Biochemist: The target is a DUF6388 family protein from Pantoea eucalypti: MTKKELNYIELGIEEFKKHHPSLVEGLASRAKNEADSLGLGVQEYHEHLILNAYTDKLSKEGIQNILEYHVTKYEKNPVRAREVITEYHKGQADALGMSWEEYKILNRF

The starting nanobody, numbered sequentially along its chain, is: QVQLVESGGGLVQAEGSLRLSCLVSGDNFETSILGWYRQAPGKQREFVARIRFLGITNYADSVRGRFTISKDNSKKTLYLQMGSLQPEDTAVYYCRLIDGPEYWGQGTQVTVSS

Structural biologist: Every structure and change in binding here is a computed prediction, unconfirmed by measurement.

Biochemist: With Thr31Ile and Glu102Asp, would you expect a stronger or weaker binder?

Structural biologist: Weaker, and no reliable pose emerges. In the parent sequence, Thr31 in CDR1 brushes the target's His48 and Asn52, while Glu102 in CDR3 makes no lasting contact. Those sparse contacts don't explain the loss.

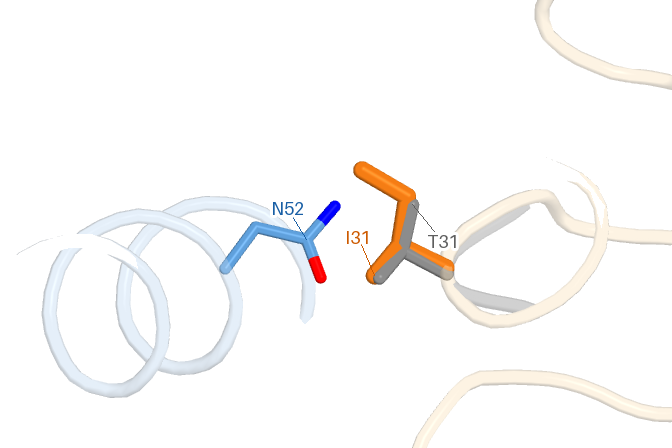
Thr31Ile near target Asn52, overlaid on the earlier pose, with the old side chain gray, the new one orange and target residues blue. Each close-up shows one of several predicted models, with close polar atoms joined by dashes; the description keeps to bonds found in a majority of the models.

Biochemist: Is Arg52His bad news for binding?

Structural biologist: Yes, predicted binding suffers. Arg52 in CDR2 lies against the target's Glu44 and forms a salt bridge with Glu47. Histidine is shorter and mostly neutral, so it probably serves this acidic patch poorly, and the mutant's pose is uncertain.

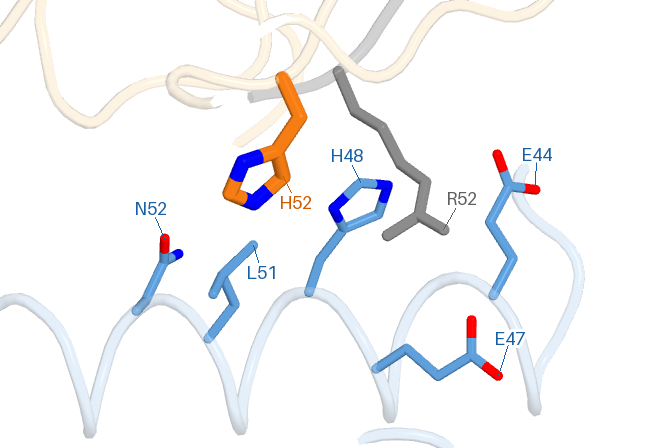
Arg52His with target Glu44, Glu47 and His48.

Biochemist: What's the verdict on Asp99His?

Structural biologist: Very favorable: much stronger predicted binding. Asp99 in CDR3 hydrogen-bonds to the target's His48. His99 makes backbone hydrogen bonds with His48 and Asn52, while its ring rests against Asn52 and hydrogen-bonds to it, plausibly anchoring the loop better. The pose shifts, giving the binder's Arg52 a second salt bridge, to Glu44, and rearranging the hydrophobic contacts. This mutant becomes the parent sequence.

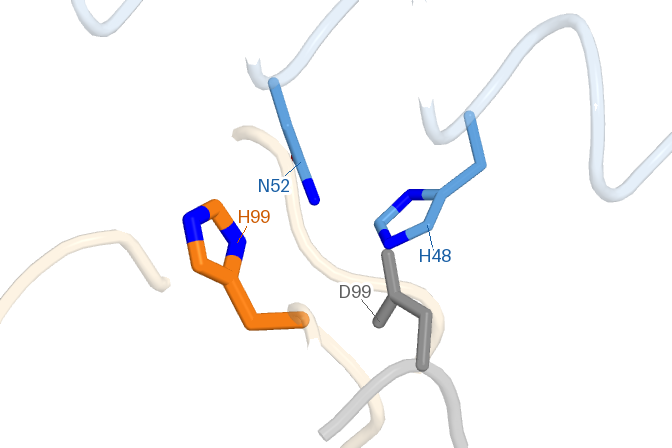
Asp99His with target His48 and Asn52, the old binder overlaid on the new pose.

Biochemist: Would Glu30Gln with Gly100Leu make it stronger or weaker?

Structural biologist: Weaker, by prediction. In CDR1, Gln30 gives up glutamate's faint contact with the target's Ile66. In CDR3, Leu100 reaches the target's Glu34 and Leu38, but neighboring His99 loses both backbone hydrogen bonds. Replacing the flexible glycine may disturb the loop, though the pair doesn't isolate that.

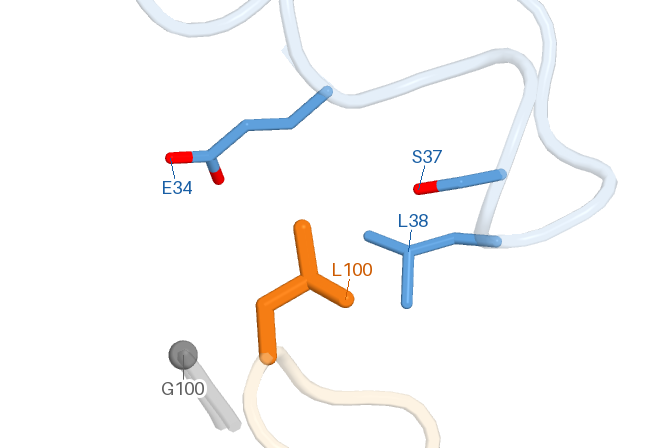
Gly100Leu with target Glu34 and Leu38, the old binder overlaid on the new pose.

Biochemist: Does Ile56Lys hurt?

Structural biologist: No, the prediction is neutral. Ile56 in CDR2 has no persistent contact, and lysine only grazes the target's Glu47, forming no salt bridge. The binder's Arg52 adds a hydrogen bond to the backbone of Glu44 without evident benefit, so Ile56 stays.

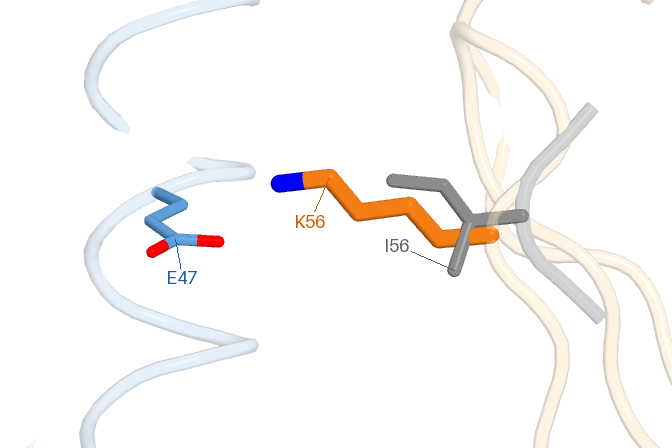
Ile56Lys with target Glu47.

Biochemist: And the verdict on Phe53Trp with Ile98Leu?

Structural biologist: Very unfavorable: far weaker predicted binding, with no dependable pose. Phe53 in CDR2 nestles among the target's Ile9, Leu51 and Ile66, where tryptophan may be too bulky. Ile98 in CDR3 lightly meets the target's Leu40 and His48, and its substitution could also contribute.

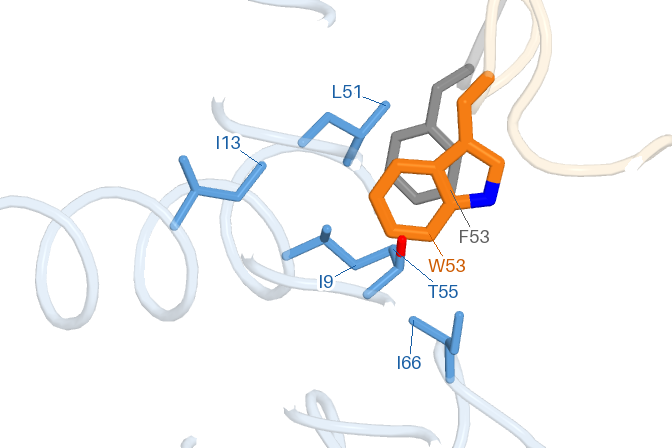
Phe53Trp with target Ile9, Leu51 and Ile66.

Biochemist: Would you call His99Ser stronger or weaker?

Structural biologist: Weaker, in the model. Serine keeps the backbone hydrogen bonds with the target's His48 and Asn52, but loses the ring's packing and hydrogen bond with Asn52. That suggests the histidine side chain itself matters in this pose.

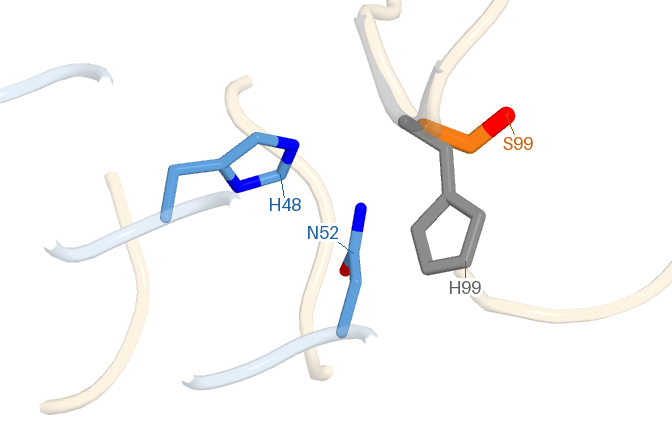
His99Ser with target His48 and Asn52.

Biochemist: Is Leu54Tyr with Ile98Asn bad news?

Structural biologist: Yes, predicted binding drops sharply, and the binder can't be placed reliably. Leu54 in CDR2 rests against the target's Ile9, where tyrosine may crowd the site. Asparagine puts a polar group where Ile98 skims the target's hydrophobic Leu40. Either could be responsible.

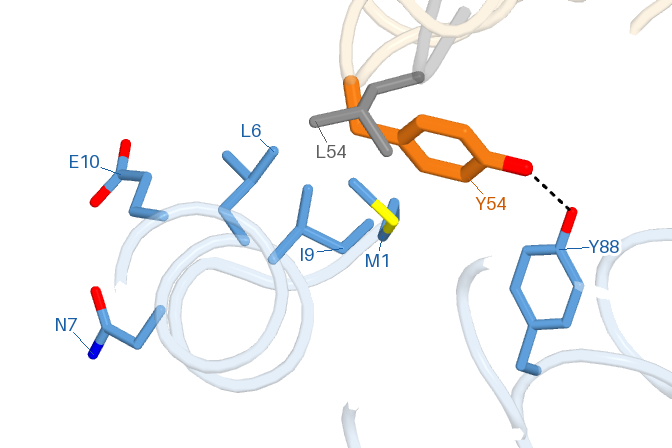
Leu54Tyr with target Leu6, Ile9 and Glu10.

Biochemist: How is Gly100Thr judged?

Structural biologist: Unfavorable: weaker predicted binding. Glycine sits lightly against the target's Arg30, Tyr45, His48 and Asn52, whereas threonine brushes Glu34, Leu38 and Tyr45. The binder's framework Ser70 gains contact with target Ala95, but His99 loses its backbone hydrogen bonds, as in the Leu100 mutant. The loop seems to need glycine's small size or backbone freedom.

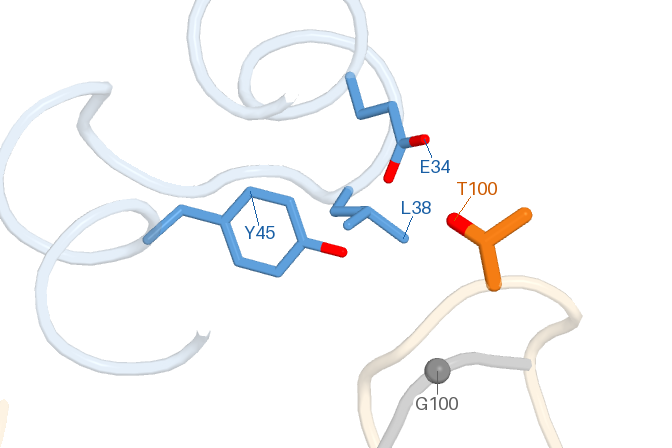
Gly100Thr with target Glu34, Leu38 and Tyr45, the old binder overlaid on the new pose.

Biochemist: If Arg52Ser and His99Asn are made together, is the binder stronger or weaker?

Structural biologist: Predicted to be much weaker, without a trustworthy pose. Serine cannot form arginine's salt bridges to the target's Glu44 and Glu47, and asparagine lacks the ring that lies against target Asn52. Two polar anchors change at once, so their shares are unclear.

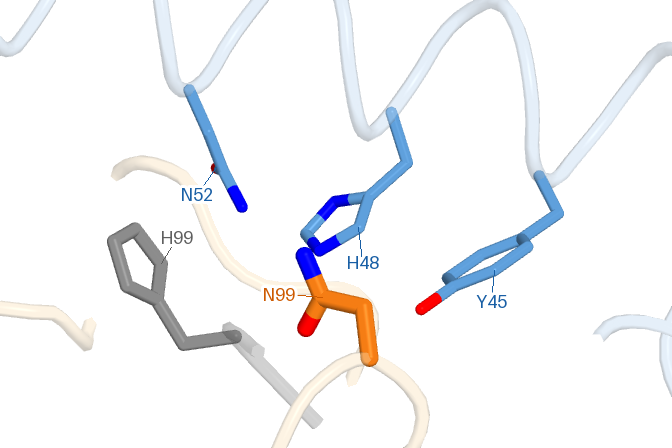
His99Asn with target Tyr45, His48 and Asn52, overlaid on the earlier pose.

Biochemist: Does binding suffer with Leu54Phe and Gly100Leu?

Structural biologist: Yes, heavily in the prediction, and no clear pose forms. Phenylalanine adds bulk where Leu54 meets the target's Ile9, and leucine again replaces the CDR3 glycine. Both earlier mutants at position 100 still settle on the target, so crowding at 54 may add to the damage.

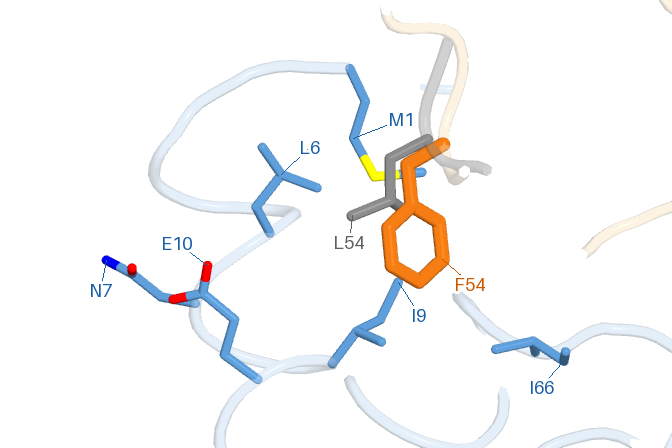
Leu54Phe with target Leu6, Ile9 and Ile66.

Biochemist: What's the call on Glu30Trp with His99Leu?

Structural biologist: Strongly unfavorable: predicted binding falls and the placement is uncertain. Leucine's side chain cannot hydrogen-bond to the target's Asn52 as histidine does. Tryptophan is a large replacement for a glutamate that only skims target Ile66, but its own effect can't be separated.

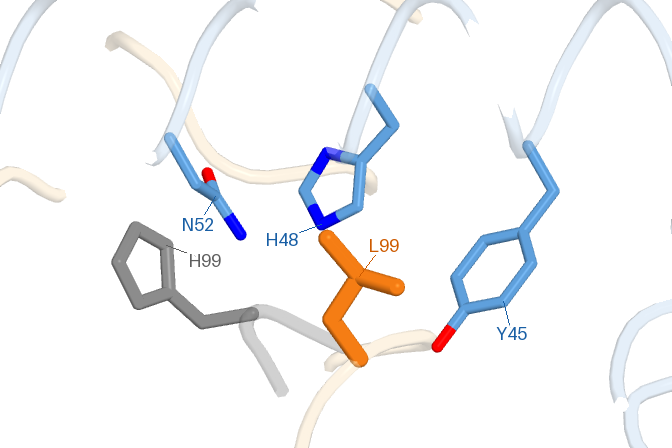
His99Leu with target Tyr45, His48 and Asn52, overlaid on the earlier pose.

Biochemist: Would Glu30Phe with Leu54Gly give a stronger or weaker binder?

Structural biologist: Stronger, as modelled. Phe30 settles against the target's Met1, Leu6 and Ile9, a hydrophobic patch better suited to a ring than to a charge. Gly54 gives up leucine's contact with Ile9 and just grazes Leu6. The pose shifts, and the binder's Phe53 gains Leu6 and Ile13, while some framework contacts disappear and His99 now touches the target only lightly. Glycine may make room for both rings, although neither substitution appears alone. This pair is carried into the parent sequence.

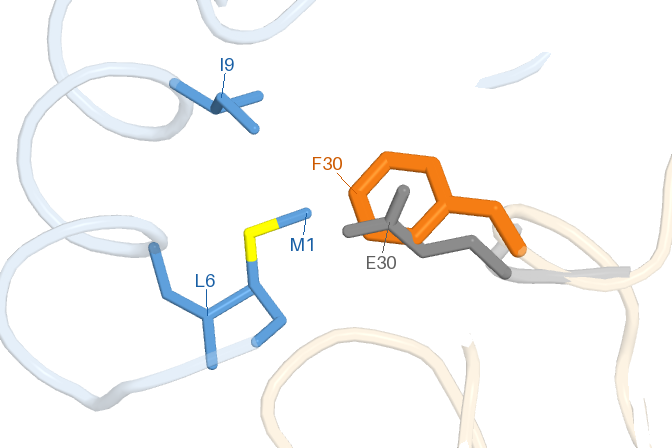
Glu30Phe with target Met1, Leu6 and Ile9, the old binder overlaid on the new pose.

Biochemist: Is Arg52Ala with Gly100Lys bad news?

Structural biologist: Yes, a large predicted loss. Alanine drops both salt bridges, to the target's Glu44 and Glu47, and holds no contact in their place. Lys100 lies along the target's Glu34 and Leu38, where glycine only brushed Asn52, but forms no salt bridge to compensate.

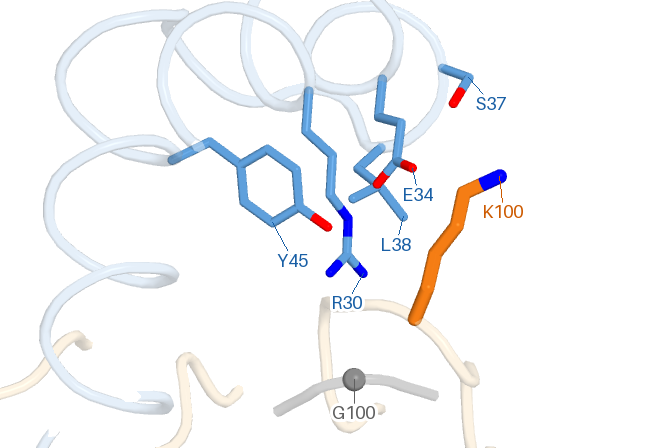
Gly100Lys with target Glu34, Leu38 and Tyr45.

Biochemist: What's the verdict on Arg52Val with Phe53His?

Structural biologist: Very unfavorable: much weaker predicted binding and no convincing pose. Valine removes the charge facing the target's glutamates. Histidine puts a polar ring where Phe53 fits among the target's Leu6, Ile9, Ile13 and Leu51. Both look like chemical mismatches.

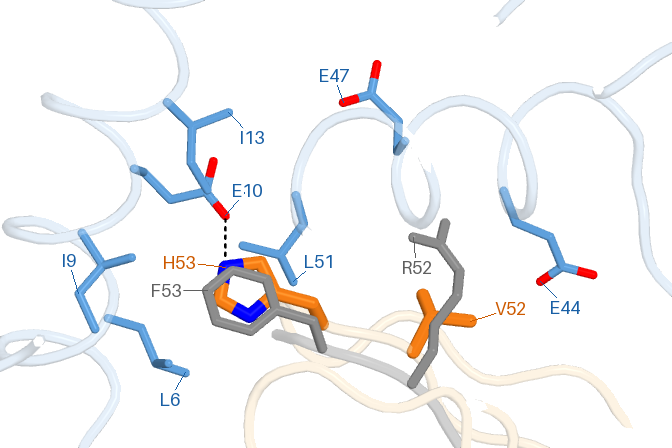
Phe53His and Arg52Val with target Ile9, Ile13, Glu44, Glu47 and Leu51.

Biochemist: With Ile33Tyr and His99Gln, stronger or weaker?

Structural biologist: Far weaker by prediction, with the pose unresolved. Ile33 in CDR1 fits against the target's Leu40 and His48, where tyrosine may be too large. His99's contacts with His48 and Asn52 are light by now, but glutamine could still alter the loop.

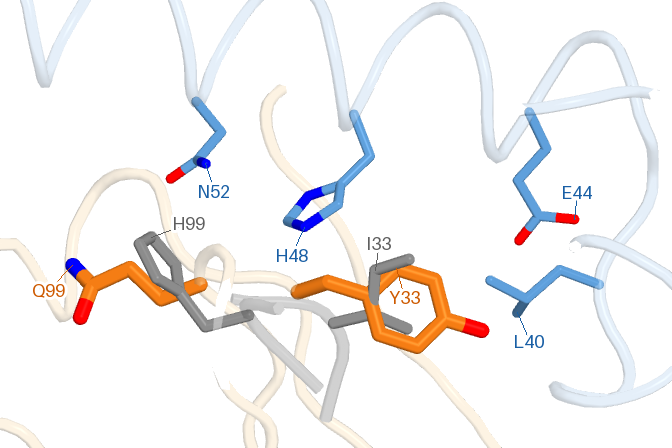
Ile33Tyr and His99Gln with target Leu40, His48 and Asn52.

Biochemist: Do Ser32Ala and Arg52Ala set binding back?

Structural biologist: Yes, predicted binding declines. Position 32 in CDR1 grazes the target's His48 either way, so the lost salt bridges to Glu44 and Glu47 are the likelier cause. New packing of the binder's Arg50 against Glu44, and His99 against Asn52, doesn't make up the difference. The drop is smaller than when Arg52Ala comes with Gly100Lys, hinting that the lysine carries its own cost.

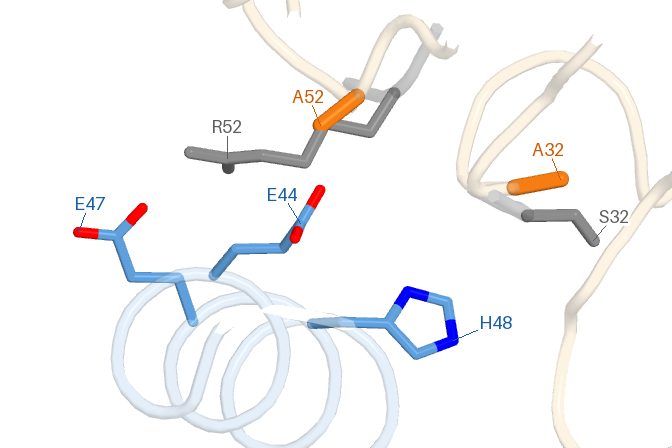
Arg52Ala and Ser32Ala with target Glu44, Glu47 and His48.

Biochemist: How do you judge Arg50Asn with Arg96Leu?

Structural biologist: Highly unfavorable: predicted binding is much weaker, with no reliable placement. Arg50 in CDR2 forms a salt bridge with the target's Glu44, lies against Leu40 and hydrogen-bonds to the backbone of Gly39. Arg96 in CDR3 hydrogen-bonds to the backbone of target Leu38. Asparagine probably falls short and leucine has no side-chain donor, so the grip on this stretch is likely lost.

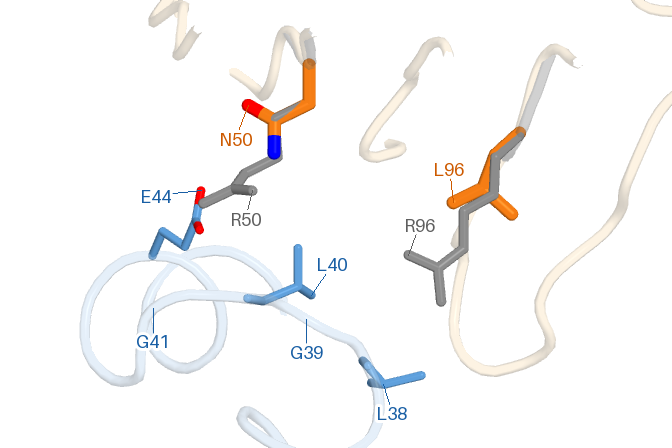
Arg50Asn and Arg96Leu with target Leu38, Gly39, Leu40 and Glu44, overlaid on the earlier pose.

Biochemist: Would Ile33Pro leave the binder stronger or weaker?

Structural biologist: Much weaker, the model says, and it finds no dependable pose. Proline removes the branched side chain that meets the target's Leu40 and His48. It also restricts the backbone and lacks an amide hydrogen, which may distort CDR1.

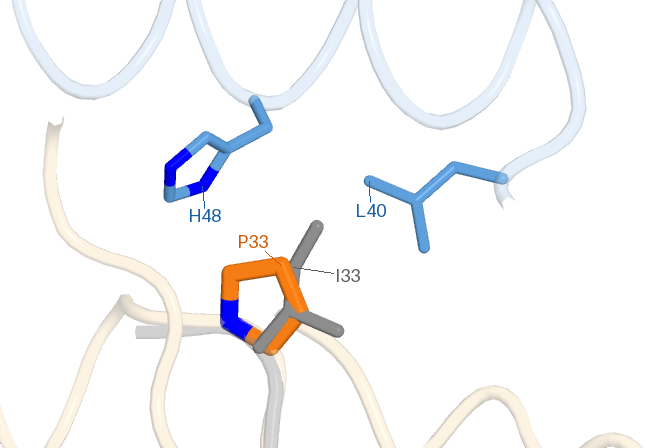
Ile33Pro with target Leu40 and His48, overlaid on the earlier pose.

Biochemist: Which design comes out best overall?

Structural biologist: The one carrying Glu30Phe, Leu54Gly and Asp99His. It is predicted to bind far better than the starting nanobody, though confidence in its interface is moderate. Its sequence is: QVQLVESGGGLVQAEGSLRLSCLVSGDNFFTSILGWYRQAPGKQREFVARIRFGGITNYADSVRGRFTISKDNSKKTLYLQMGSLQPEDTAVYYCRLIHGPEYWGQGTQVTVSS

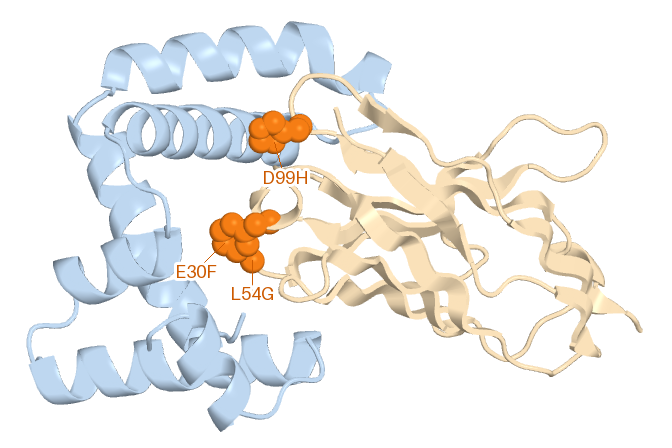
The final complex, with the target pale blue, the binder pale orange and side chains that differ from the start as orange spheres.

Biochemist: So what does this target want from a binder?

Structural biologist: The predictions favor phenylalanines at binder positions 30 and 53, which together cover the target's Met1, Leu6, Ile9, Ile13 and Leu51, with a small residue alongside at 54. They favor arginines at 50 and 52 for the target's Glu44 and Glu47, with Arg50 and Arg96 also bonding to its backbone at Gly39 and Leu38. The binder's Ile33 and Ile98 supply branched hydrophobic contact with target Leu40, and Thr31 meets His48 and Leu51. In CDR3, histidine at 99 followed by glycine fares best, although the histidine's contacts are light in the final pose.

The predictions argue against removing the arginines, adding a side chain at 100 or putting proline at 33. Larger aromatics at 33, 53 or 54 and a polar ring at 53 also look unpromising, though that evidence comes only from paired substitutions.